Q: Which surface of the target does this nanobody cover? The target is a DUF551 domain-containing protein from Gammaproteobacteria, possibly just one domain of it.

Target: MQEREQLLEKIQELIDENEGDLPFVSLDDFFVGNNDEASIAPEQVDDGRPTLAEMYTQLKWIEGRPNVYSVLVSIHEDWEMSLNNREVWPAADMIHIYAMAPLSDAEKWVETLHCRIYEGWIYGMPLAAPSVPPGYNVYTLYWD

Starting nanobody: EVQLVESGGGLVQAGGSLRLSCVASGIIFGLDNMAWYRQPPGNERDWVATIFGDETFIADSVKGRFTVSRDNAKNTLYLQMNSLEPEDTATYYCWDKSRFIWGQGTLVTVSS

A: It covers a helix carrying the target's K60, E63 and G64, the loop through R65 and P66, and the strand with Y69, S70 and L72. S26, D28, P134 and Y136 lie around this patch. Numbering runs sequentially along each chain, without an antibody scheme. All structures and outcomes here are computed predictions, and real binding may differ.

Q: The starting design is our reference, and each trial changes the binder. First comes S98T in CDR3. S98 hydrogen-bonds to the target's K60 and, through its backbone, to S26. Is predicted binding increased, decreased or unchanged?

A: Greatly decreased. The variant has no reliable placement on the target. Threonine keeps the hydroxyl, so its extra methyl may crowd the site or strain the loop.

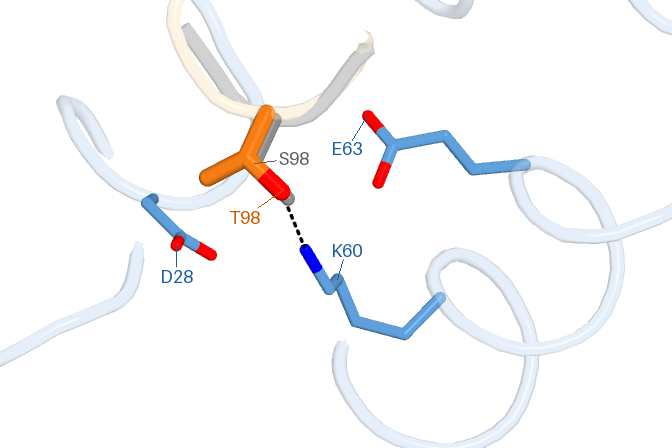
S98T near the target's D28, K60 and E63, with the old side chain gray, the new one orange and target residues blue. Here and below, any dashes link polar atoms that lie close in one sampled model; a bond that most other predictions lack is treated as absent in the text.

Q: F100, also in CDR3, rests against the target's S70, L72 and P130. Is F100Y expected to bind worse than the reference?

A: No, they're comparable. Tyrosine touches the same residues, and its hydroxyl finds no evident partner. The reference keeps F100.

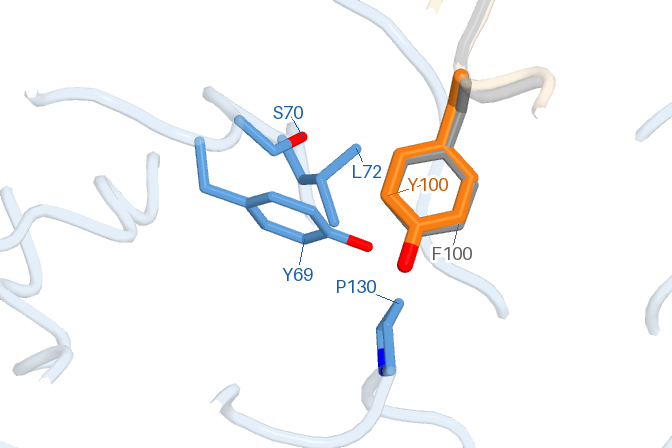
F100Y beside the target's Y69, S70, L72 and P130.

Q: In CDR2, F57 lies against the target's P66. Would you rate F57Y positive, negative or null for predicted affinity?

A: Strongly negative, most likely. No dependable complex emerges. Aromatic rings pack well against proline, but an added hydroxyl may fit poorly here.

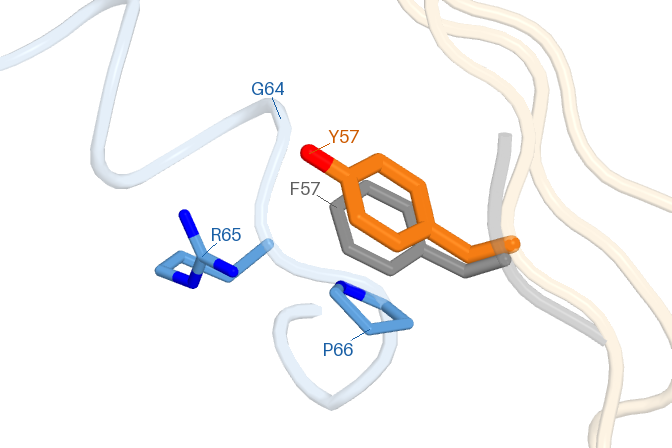
F57Y beside the target's G64, R65 and P66.

Q: After F57N replaces that same ring on P66, does modelled binding go down?

A: Yes, it goes down. Asparagine still reaches P66, but a small polar amide probably covers it less well than phenylalanine does.

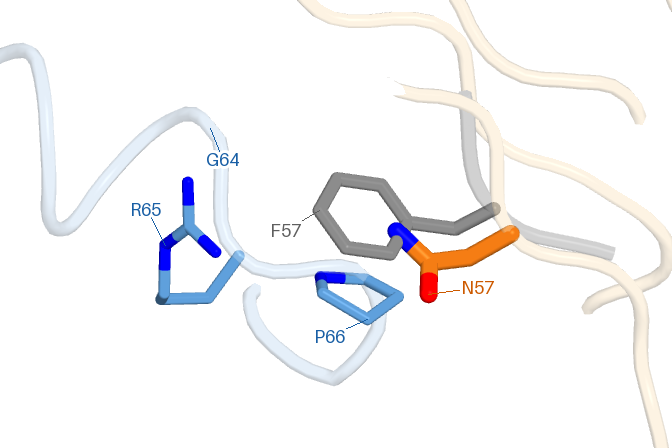
F57N with the target's G64, R65 and P66.

Q: What's the predicted verdict on F100L, at the ring touching the target's S70, L72 and P130?

A: Favorable: stronger binding is expected. Leucine keeps L72 and reaches the target's S26, giving up S70 and P130. A branched aliphatic chain may fit this spot better than either flat ring. F100L enters the reference.

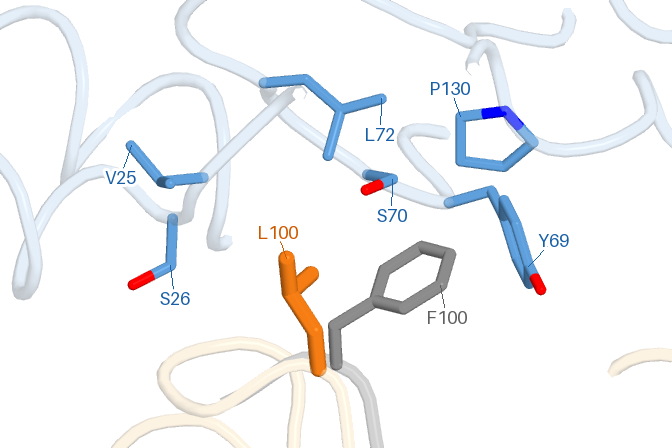
F100L among the target's V25, S26, Y69, S70, L72 and P130.

Q: F52 in CDR2 leans on the target's K60, W61 and G64. Briefly, how does F52S change computed binding?

A: It boosts it. Serine touches only G64, but contacts appear in CDR1. The binder's D32 forms a salt bridge with K60, despite nearing the target's similarly charged D28, and the binder's N33 hydrogen-bonds to the K60 backbone. Removing the ring plausibly lets CDR1 settle against the helix. The reference now carries F100L and F52S.

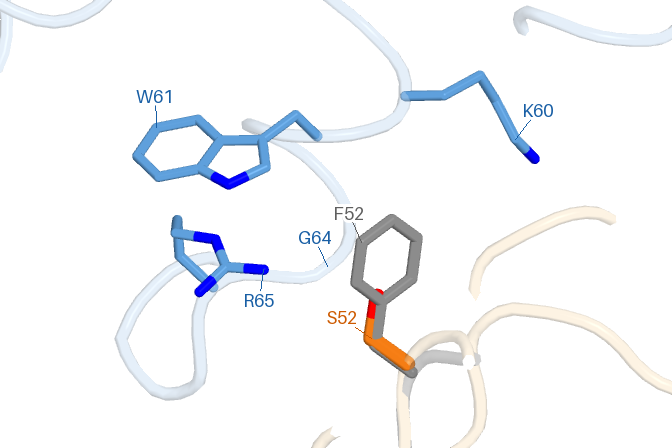
F52S facing the target's K60, W61, G64 and R65.

Q: S98 still hydrogen-bonds to the target's S26 and K60. How would you classify predicted binding with S98D?

A: Decreased. Aspartate keeps the backbone bond to S26 and forms a salt bridge with K60, but it presses against the target's D28 and sits near E63. Repulsion from these acids probably outweighs the bridge, even though the binder's D32 is no longer close to D28.

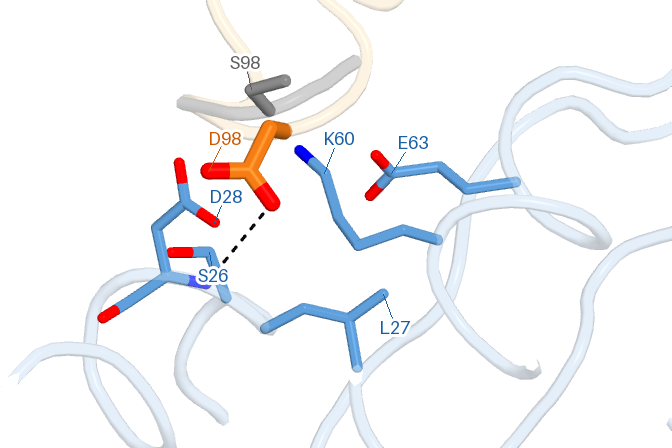
S98D among the target's S26, L27, D28, K60 and E63.

Q: In the current reference, F57 touches the target's R65 as well as P66. Is F57Y predicted to bind worse in this setting?

A: Yes, worse. Tyrosine retains P66 but loses R65, and the salt bridge from the binder's E55 to R65 disappears. The hydroxyl may disturb how the ring sits beside the arginine.

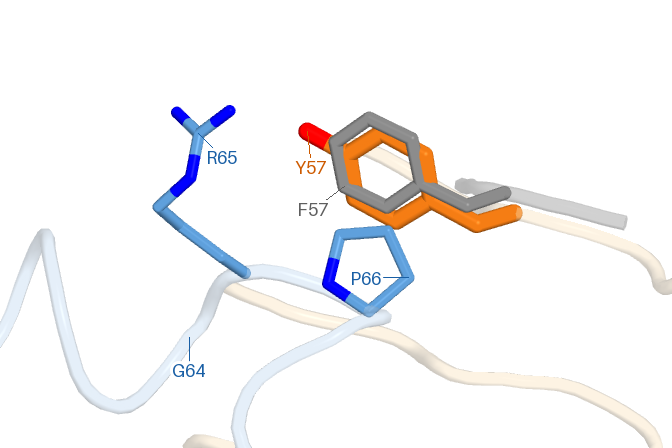
F57Y next to the target's G64, R65 and P66.

Q: N33 in CDR1 hydrogen-bonds to the target's E63 and K60 backbone, and nestles against E63 and G64. How do you rate N33D for predicted affinity?

A: Very negative, most likely. The binder has no trustworthy docked position. Aspartate lacks the amide that donates hydrogen bonds, and would put a negative charge beside E63, which probably repels it.

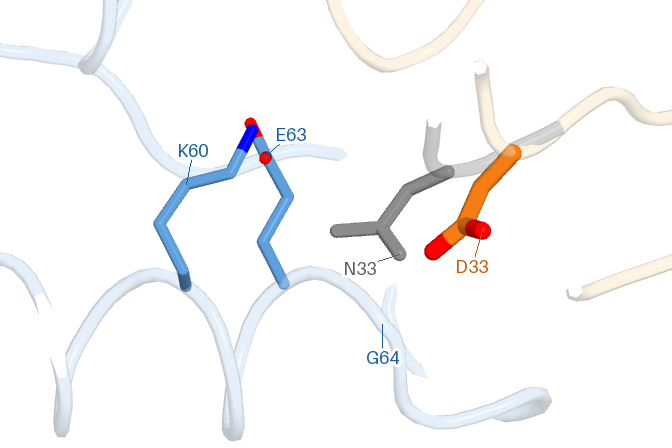
N33D by the target's K60, E63 and G64.

Q: Does modelled binding fall when F57L replaces the ring against the target's R65 and P66?

A: Yes, steeply. Leucine touches only P66, and the binder's D32 and N33 lose their bonds to K60. Being hydrophobic seems insufficient here; the ring's broad face may help position the whole binder.

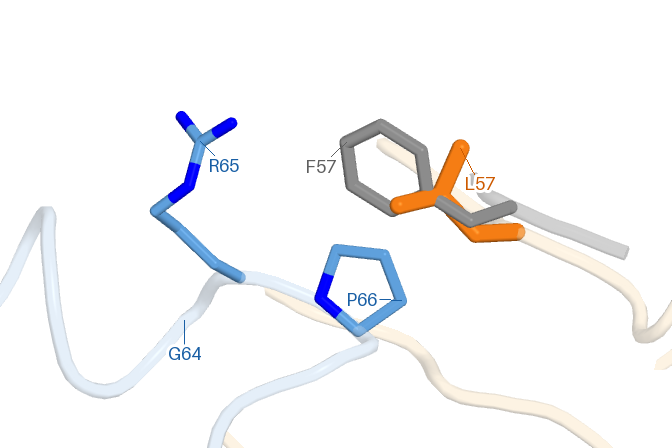
F57L alongside the target's G64, R65 and P66.

Q: K97 in CDR3 rests on the target's E63 and hydrogen-bonds to the backbones of E63, R65 and V68. What's the predicted verdict on K97P?

A: Unfavorable: much weaker binding is expected. In a shifted pose, proline touches the target's Y69 and makes a backbone hydrogen bond to S70. The D32 salt bridge to K60 and the packing of N33 on E63 are lost. Lysine probably anchors the binder by donating hydrogen bonds to backbone carbonyls at the helix end, which proline cannot do.

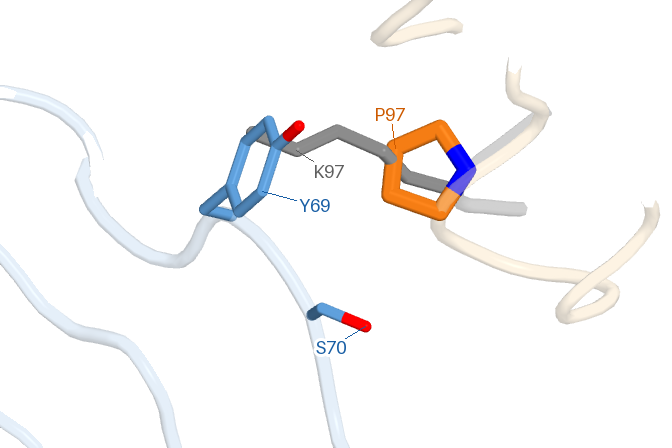
K97P with the target's Y69 and S70, the old binder laid onto the new pose.

Q: The binder's S52 touches the target's G64. What does S52Y do to computed binding?

A: It erodes it. Tyrosine covers K60, W61 and G64 as phenylalanine did, while the binder's D32 and N33 lose their bonds to K60. This supports the idea that a ring here displaces more useful CDR1 contacts.

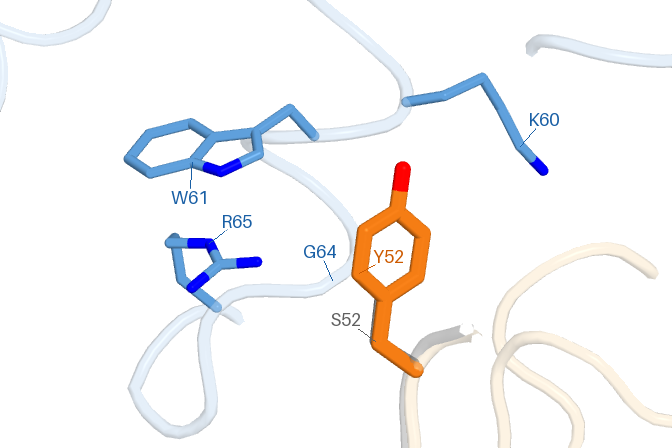
S52Y facing the target's K60, W61, G64 and R65.

Q: With S98L, at the serine bonded to the target's S26 and K60, is predicted binding higher, lower or level?

A: Far lower, with no convincing bound arrangement. Leucine removes the hydroxyl and adds nonpolar bulk among charged residues. Threonine and aspartate also fare worse than serine, suggesting a site that needs something small and uncharged.

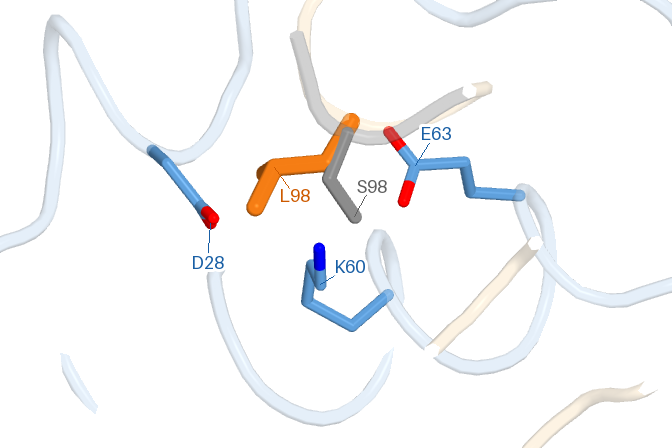
S98L near the target's D28, K60 and E63, the variant laid onto the earlier design's pose.

Q: F57V replaces the ring on the target's R65 and P66. Is it expected to bind worse than the reference?

A: Yes, far worse. Like leucine, valine keeps only P66, and the bonds from D32 and N33 to K60 vanish. It is probably too short to stand in for the ring.

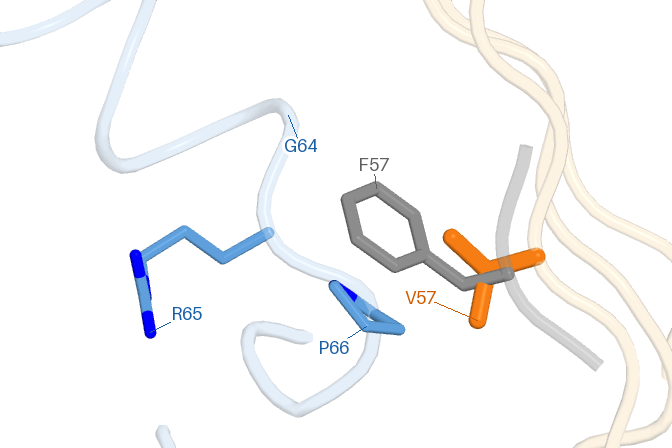
F57V near the target's G64, R65 and P66.

Q: S52 sits against the target's G64. Is S52T positive, negative or null for predicted affinity?

A: Negative, most likely. Threonine keeps that contact and hydrogen-bonds to the G64 backbone, while the binder's S98 gains a bond to E63. However, the binder loses its Y37 hydrogen bond to Y136, its E55 salt bridge to R65 and the packing of N33 on E63. Even an extra methyl may nudge the whole interface.

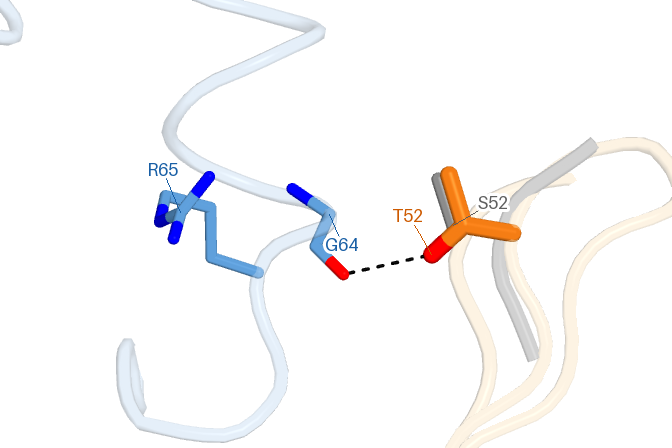
S52T beside the target's G64 and R65.

Q: Which design is best overall?

A: The one carrying F52S and F100L. Its modelled interface is confident, and it is predicted to bind far better than the start.

Final nanobody: EVQLVESGGGLVQAGGSLRLSCVASGIIFGLDNMAWYRQPPGNERDWVATISGDETFIADSVKGRFTVSRDNAKNTLYLQMNSLEPEDTATYYCWDKSRLIWGQGTLVTVSS

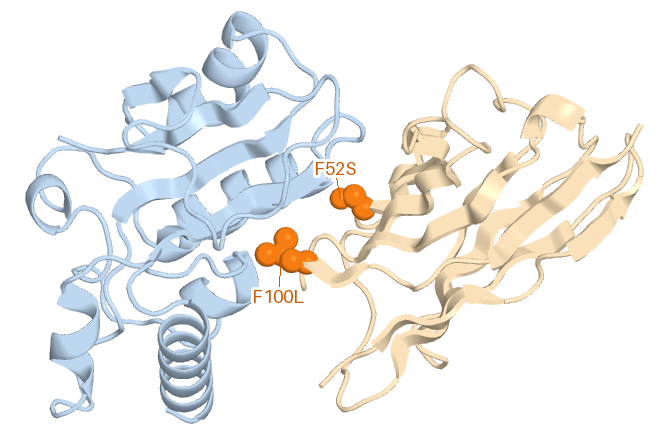
The whole final complex, with the target pale blue, the binder pale orange and the side chains that differ from the start as orange spheres.

Q: What does this target want from a binder?

A: The predictions favor hydrogen-bond donors around the target's helix: asparagine at binder position 33, lysine at 97 and serine at 98. A small serine at 52 appears to leave room for D32 and N33 to reach K60. Phenylalanine at 57 suits the target's R65 and P66, and leucine at 100 suits S26 and L72.

Other binder residues contribute contacts but are untested: W95 and W102 on Y69, W47 and T50 on P66, E55 with R65, Y37 with Y136, and E44 on P134.

The predictions argue against acids at 33 or 98, near the target's acidic D28 and E63, and against proline at 97, extra bulk at 52 or 98, and every replacement tried at 57. A new local contact can come with a loss elsewhere, so judge each change across the whole interface.